User: My target is Sama_1929, a YcgL domain-containing protein from Shewanella amazonensis. Where does my 91-residue minibinder sit on it?

Target: MICAVYKSSRKQETYLFVPKRDDFSQVPEPLLQMFGTPLLVMLLPLDRKEKLGIADIDKVRSELAQKGYYLQLPPPKDNLLTQHRRDLGIED

Starting binder: SNKDNLSIKELKIEIEKALEEAKRLLKKKSKKFDGASFEVEIEGYNNVSIKIYLGSRLVESFVVEKRYAKKNGSFEEAIEDLKEVVLEILQ

The predicted pose of the binder on its target:
């Protein structure tokens, strides 16, 4: 299974995976409006990969099979936790 | 490794090498792949655009975005993924 990965034209570090290139028919319309124009960034051989760098591949496969898409949001920047750790000077 | 820190021009070269290796492997299976060819171009600062042909027929057109490839693992991994994708597309 090859999946297609698109980046959002409107949201930083936001990616949409679909199991068939250019087929967004299973993606809710409000999500597509938030996402903006999808910009293709890669094709992935999901059936042959063991892991993804910034997503749980088992979750990606499961959601593609069940919903027909997977939305990957950036990790929370946040911001309060990250600032708290930096303020304490303990995590590296 | 040094391949984990490629310029866009270096990424294009590595992609071209991977495509030729994929073609070589496919040609061992069938003469129909003798007509496989690739068009590889840099688009902007972050994209390598790839078109795959059999003869005059465009089979597939897609992109490897450098930033996403690096985020998703390493450039070496992304190049191997590309090779696997091409093998799957053309088979």
């Amino acid at each position: 299974m090859i999946c297609a990965v698109y980046k959002s034209s409107r949201k930083q570090e936001t990616y949409l995976f679909v199991p068939k290139r250019d087929d967004f028919s299973q993606v809710p319309e409000p999500l597509l409006q938030m996402f903006g124009t999808p910009l293709l960034v890669m094709l992935l051989p999901l059936d042959r990969k063991e892991k993804l760098g910034i997503a749980d591949i088992d979750k990606v496969r499961s959601e593609l099979a069940q919903k027909g898409y997977y939305l990957q949001l950036p990790p929370p920047k946040d911001n309060l936790l990250t600032q708290h750790r930096r303020d304490l000077g303990i995590e590296d | 490794s040094n391949k984990d820190n490629l310029s866009i021009k270096e990424l294009k070269i590595e992609i071209e090498k991977a495509l030729e290796e994929a073609k070589r492997l496919l040609k061992k299976k069938s003469k129909k792949f003798d007509g496989a060819s690739f068009e590889v171009e840099i688009e902007g600062y972050n994209n390598v655009s790839i078109k795959i042909y059999l003869g005059s027929r465009l089979v597939e057109s897609f992109v490897v975005e450098k930033r996403y490839a690096k985020k998703n693992g390493s450039f070496e991994e992304a190049i191997e993924d590309l090779k696997e994708v091409v093998l799957e597309i053309l088979q």

Reply: The modelled site is a hydrophobic patch of target strands, including I2, V5, Y15 and V41 through P45, bordered by charged K7, R21, R48 and K49. The binder covers it with its third strand and its second and third helices. All structures and binding outcomes here are computed, not measured.

User: What do the binder substitutions S61A and E77D do?

Reply: S61 hydrogen-bonds through its backbone to target R21, and E77, in helix 3, grazes target K51. The candidate comes out level in the prediction, so the start remains the parent, the design being built on. Alanine keeps the bond, which needs no side chain, and D77 has no steady partner.

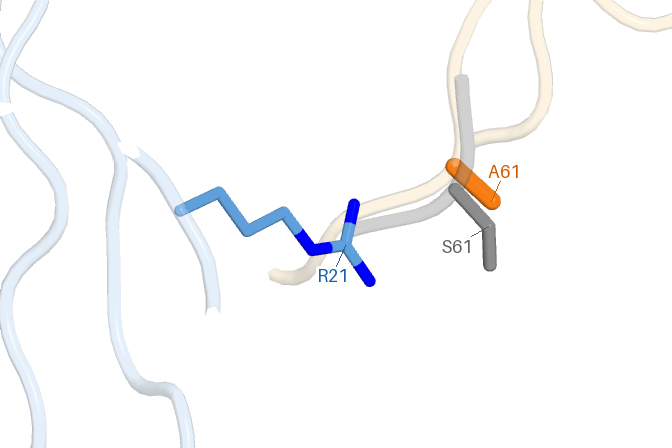
S61A beside target R21, with the old side chain gray, the new one orange and target residues blue. Here and below, any dashes link polar atoms that lie close in one sampled model; the discussion ignores those that don't recur across predictions.

User: How about F62W, Y68F and G73N?

Reply: F62 rests on target L43. In helix 2, Y68 covers target V5, Y15, V41 and M42, and G73 brushes G53. These substitutions are expected to hurt. Both new rings keep the old partners, but salt bridges to target R21 and R48 disappear elsewhere, which may explain the decline.

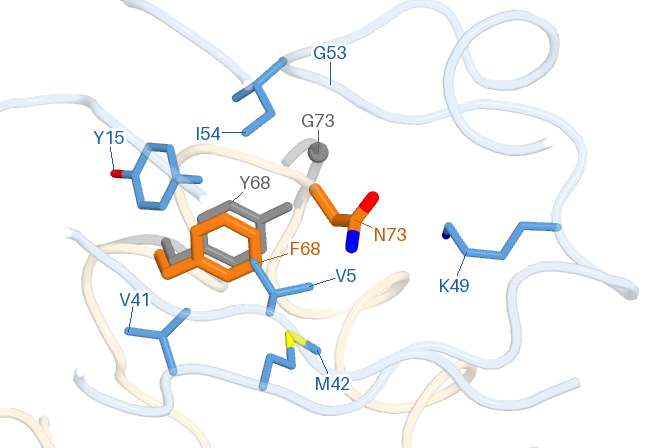
Y68F and G73N with target V5, Y15, V41, M42 and G53.

User: And E60D, S61A and N72F?

Reply: E60 and S61 engage target R21, while N72 hydrogen-bonds to the backbone of target G53. This candidate falls behind in the prediction. F72 reaches target V5, F17, M42, L52 and A55, but the binder shifts, and its E65 loses target K7 and the backbone bond to V41. The new packing may come at the price of strand pairing.

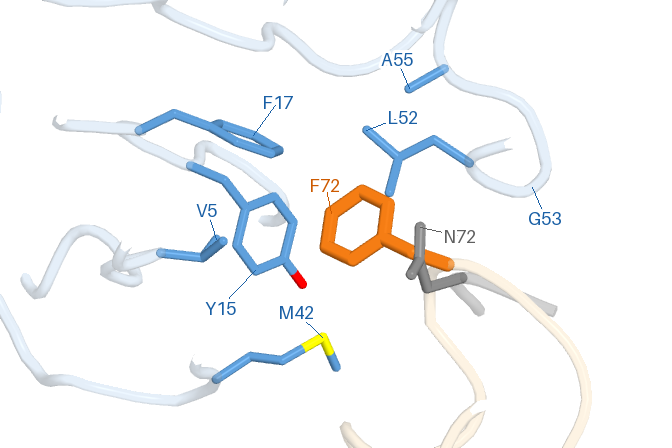
N72F among target V5, F17, M42, L52, G53 and A55.

User: What about V63F, E65L and V85M?

Reply: V63 skims target L40 through L43, E65 holds target K7 and V41, and V85 sits on target L43, L44 and P45. The prediction puts this behind the parent. The binder docks differently, with F63 against target V5, Y15, F17, M42 and L44, and M85 making only glancing contacts. The original arrangement may not accommodate these side chains.

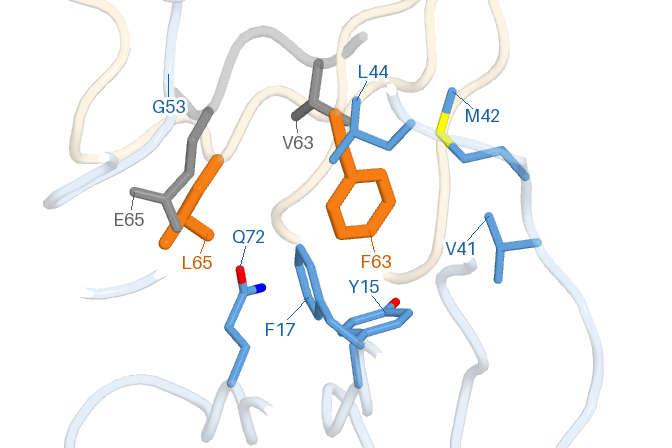
V63F and E65L near target Y15, F17, M42 and G53, with the old binder laid onto the new pose.

User: What happens with E60D, K71Y, N72F and E77D?

Reply: E60 pairs with target R21, K71 meets target E13 and I54, N72 bonds to target G53, and E77 grazes target K51. The set is expected to hurt badly. No reliable binding arrangement emerges, so contacts cannot explain why.

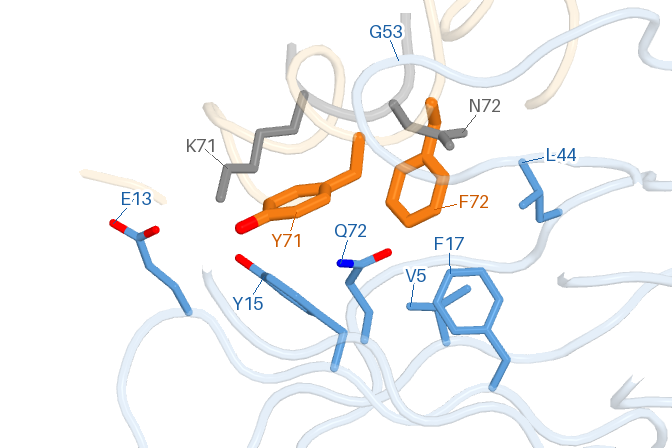
K71Y and N72F near target E13, Y15, F17 and G53, with the old binder laid onto the new pose.

User: And G73L with E88M?

Reply: G73 only brushes target G53. E88, in helix 3, touches target M1 and I2 but lies near the similarly charged D47. The candidate comes out ahead in the prediction and becomes the parent. L73 meets target L52, and M88 lies against target I2, P45 and R48. Added hydrophobic contact and less repulsion are plausible reasons, though neither substitution is isolated.

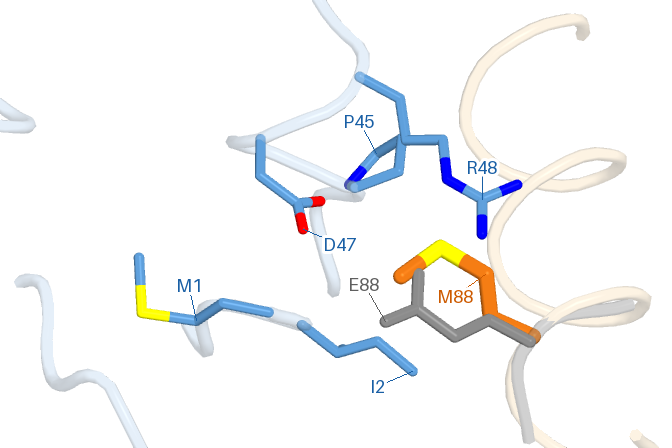
E88M with target M1, I2, P45, D47 and R48.

User: What do F33Y, E60D and K71Y do?

Reply: F33 is a loop residue with no steady target contact, while E60 and K71 form salt bridges with target R21 and E13. This combination is expected to hurt. D60 keeps its bridge, but neutral Y71 cannot. The binder also loses L73's contact with target L52 and E77's bridge to target K49, and these losses may add up.

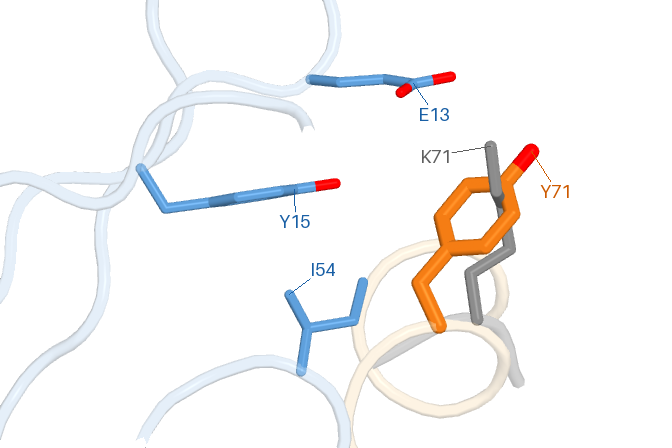
K71Y beside target E13, Y15 and I54.

User: What about Y53F, E60D, K71Y and E76K?

Reply: Y53, in strand 2, and E76, in helix 3, have no steady target partners; E60 and K71 hold the bridges just described. The candidate edges slightly ahead in the prediction and is the new parent. D60 keeps target R21, Y71 grazes target I54, and binder L73 moves onto target L44. The contacts do not explain the gain well, and E60D and K71Y also appear in candidates that fall behind.

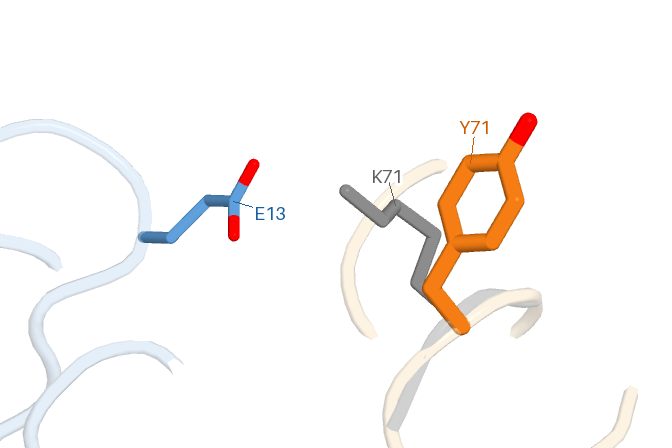
K71Y with target E13.

User: How do F62D, E65Y, Y71L and N72G fare?

Reply: On the target, F62 touches L43, E65 holds K7 and V41, Y71 grazes I54, and N72 meets Y15, G53 and Q72. In the prediction, this candidate trails the parent. Y65 and L71 both reach target Y15 and M42, but the K7 bridge goes, and binder Y68 loses target V5 and Y15. The newcomers may displace useful packing.

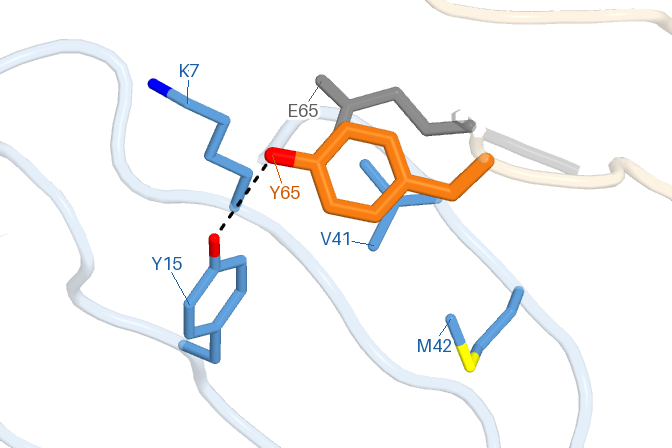
E65Y with target K7, Y15, V41 and M42.

User: And E65A, Y68F and M88E?

Reply: E65 bridges to target K7, Y68 covers target V5, Y15, V41 and M42, and M88 lies on target I2, P45 and R48. This comes out far behind in the prediction. The binder shifts, A65 lacks the bridge, F68 retains only M42, and E88 brings negative charge near target D47. Weakening several anchors together probably accounts for it.

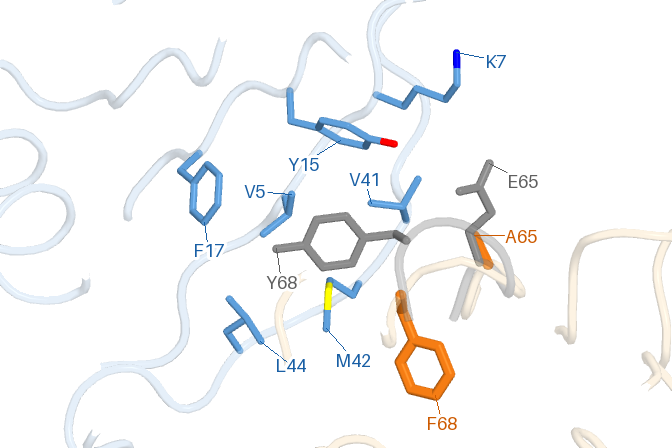
Y68F and E65A with target V5, K7, Y15, V41 and M42.

User: What about F33Y, E77D and L82T?

Reply: F33 has no steady target partner. In helix 3, E77 pairs with target K49 and L82 skims target M42. These are expected to help, and the candidate becomes the parent. D77 now pairs with target K51, while Y33 and T82 add no contacts. The shorter acid may suit this lysine-bearing loop, but E77D brings no gain alongside S61A in the starting design, so the cause is uncertain.

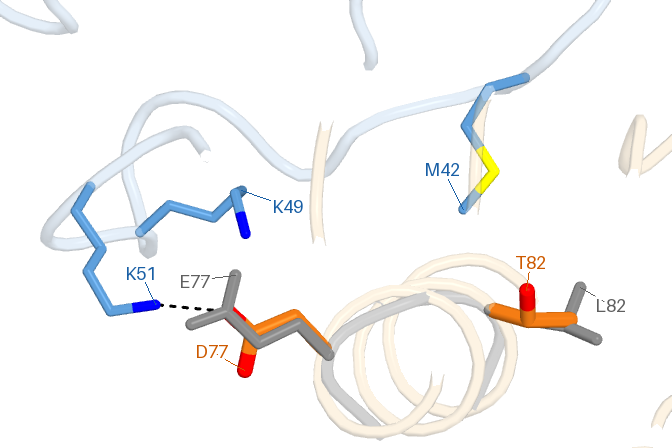
E77D and L82T with target M42, K49 and K51.

User: What do E65D and M88E do?

Reply: E65 holds target K7 and V41, and M88 now covers target M1, I2, P45 and R48. The prediction is essentially unchanged, and the parent stays. D65 preserves the salt bridge and backbone bond. E88 sits near target D47 but pairs with R48, and new contacts form with the target's C-terminal tail, possibly offsetting the lost packing.

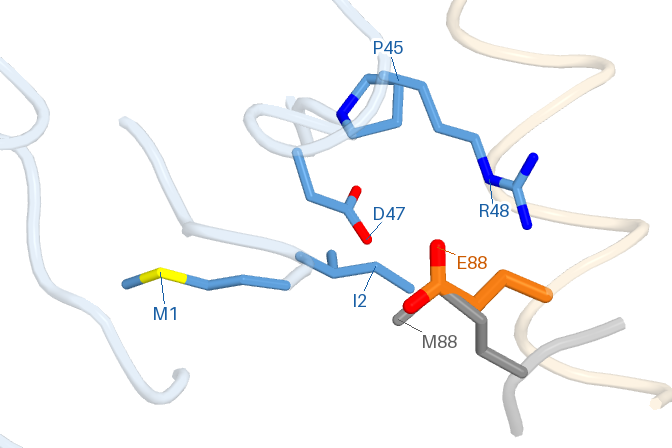
M88E with target M1, I2, P45, D47 and R48.

User: And E65A, Y68F, D77E and M88E?

Reply: E65 and D77 bridge to target K7 and K51, Y68 covers the patch around target Y15, and M88 covers the one around target I2. The candidate lands behind in the prediction. F68 keeps its packing, but both bridges vanish, and E88 faces target D47 without pairing with R48. Poorer charge matching is a likely reason.

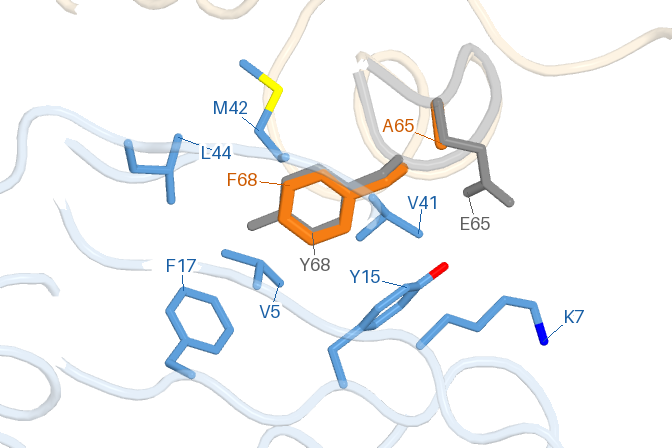
Y68F and E65A beside target V5, K7, Y15, V41 and M42.

User: How about D60E, V63F, Y68W and T82F?

Reply: D60 pairs with target R21, V63 and T82 lightly touch target M42, and Y68 lies against it and its neighbors. The prediction places this far behind, with no dependable pose. Three enlarged side chains around one spot may overcrowd it, though there are no trustworthy contacts to confirm that.

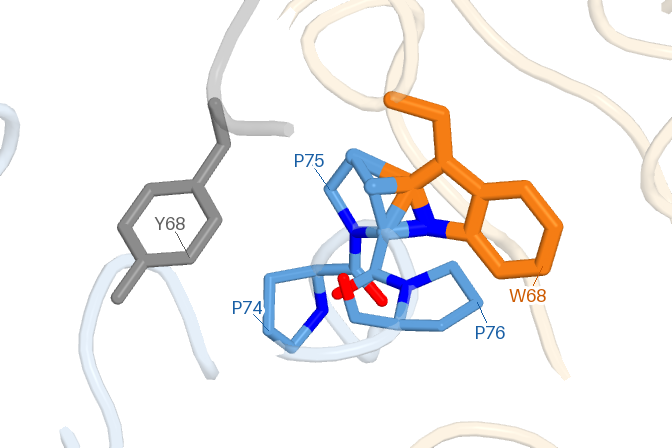
Y68W with target P74, P75 and P76, with the old binder laid onto the new pose.

User: What about D60S and D77W?

Reply: These acids form salt bridges with target R21 and K51. Replacing both is expected to hurt greatly, and the binder's placement becomes uncertain. Neither new residue is charged, so lost pairing may contribute, as may tryptophan's bulk. The two effects cannot be separated.

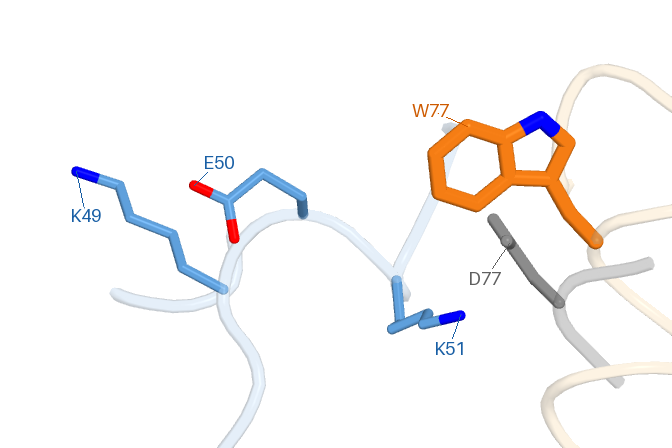
D77W beside target K49, E50 and K51.

User: And S61A, Y71K and N72H?

Reply: S61 bonds to target R21, Y71 grazes target I54, and N72 meets target Y15, G53 and Q72. The predicted result is about even, leaving the parent in place. A61 keeps its backbone bond and K71 pairs with target E13. H72 hydrogen-bonds to target Y15 and keeps the backbone bond to G53, so histidine seems an adequate stand-in.

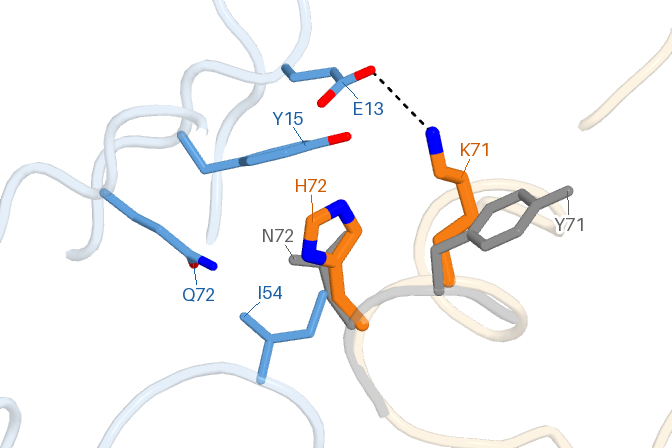
N72H and Y71K with target E13, Y15, I54 and Q72.

User: What do Y71F and L73S do?

Reply: Y71 grazes target I54, and L73 rests on target M42 and L44. This candidate roughly ties in the prediction, and the parent is kept. F71 behaves like tyrosine, while S73 only brushes target G53. Binder D77 loses its bridge, but N72 gains a hydrogen bond to target Y15 and packing on I54, which may compensate. Leucine at 73 appears dispensable here.

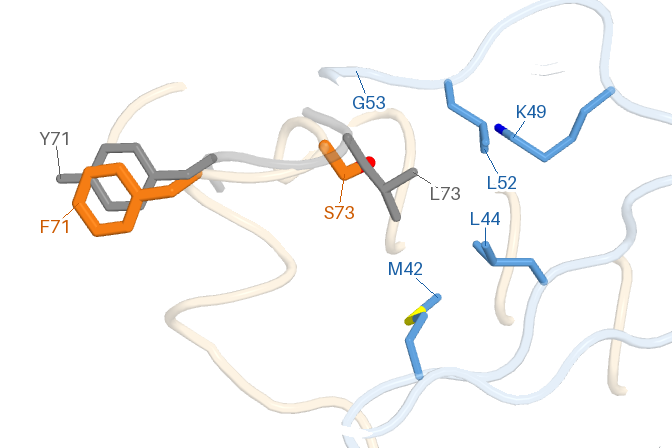
L73S and Y71F with target M42, L44, K49, L52 and G53.

User: Which design is best overall?

Reply: It is the parent carrying F33Y, Y53F, E60D, K71Y, G73L, E76K, E77D, L82T and E88M. It comes out far ahead of the start in the prediction, with a confidently modelled interface.

Final binder: SNKDNLSIKELKIEIEKALEEAKRLLKKKSKKYDGASFEVEIEGYNNVSIKIFLGSRLVDSFVVEKRYAKYNLSFKDAIEDTKEVVLMILQ

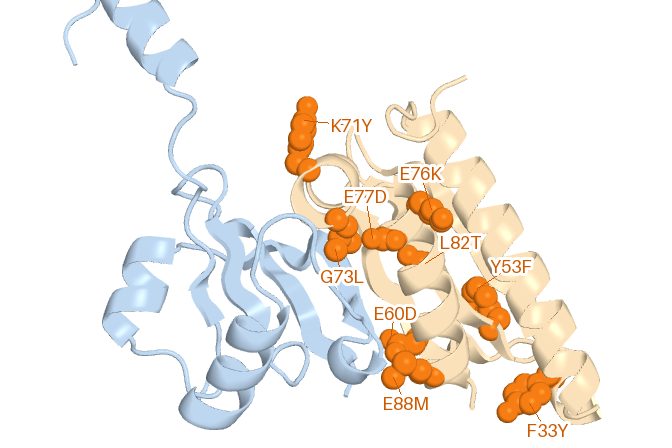
The final complex, with the target pale blue, the binder pale orange and side chains that differ from the start as orange spheres.

User: What does this target want from a binder?

Reply: The predictions favor a hydrophobic center with acids around it. Binder F62, V64, Y68 and V85 cover the target's strands, with an aromatic ring at 68 spanning V5, Y15, V41 and M42. Binder L73 and M88 extend that cover and are expected to help as a pair, although each can be replaced in some combination without a clear cost.

At the rim, binder D60, E65, D77, D81 and E84 meet target R21, K7, K51, K49 and R48, respectively. Either acid can make the bridge at 60 or 65, and the backbone at 65 pairs with target V41. Position 72 suits a polar residue, asparagine or histidine, beside target Y15 and G53, while 61 and 71 are more permissive.

The predictions disfavor combinations that remove the acid at 60 or 65, put phenylalanine at 63 or 72, or add tryptophan at 68 or 77. An acid at 88 also looks risky near target D47 unless it can pair with R48. Because substitutions come in groups, these preferences are inferences, but together they favor preserving the strand pairing and salt bridges while adding hydrophobic contact that leaves the binder in place.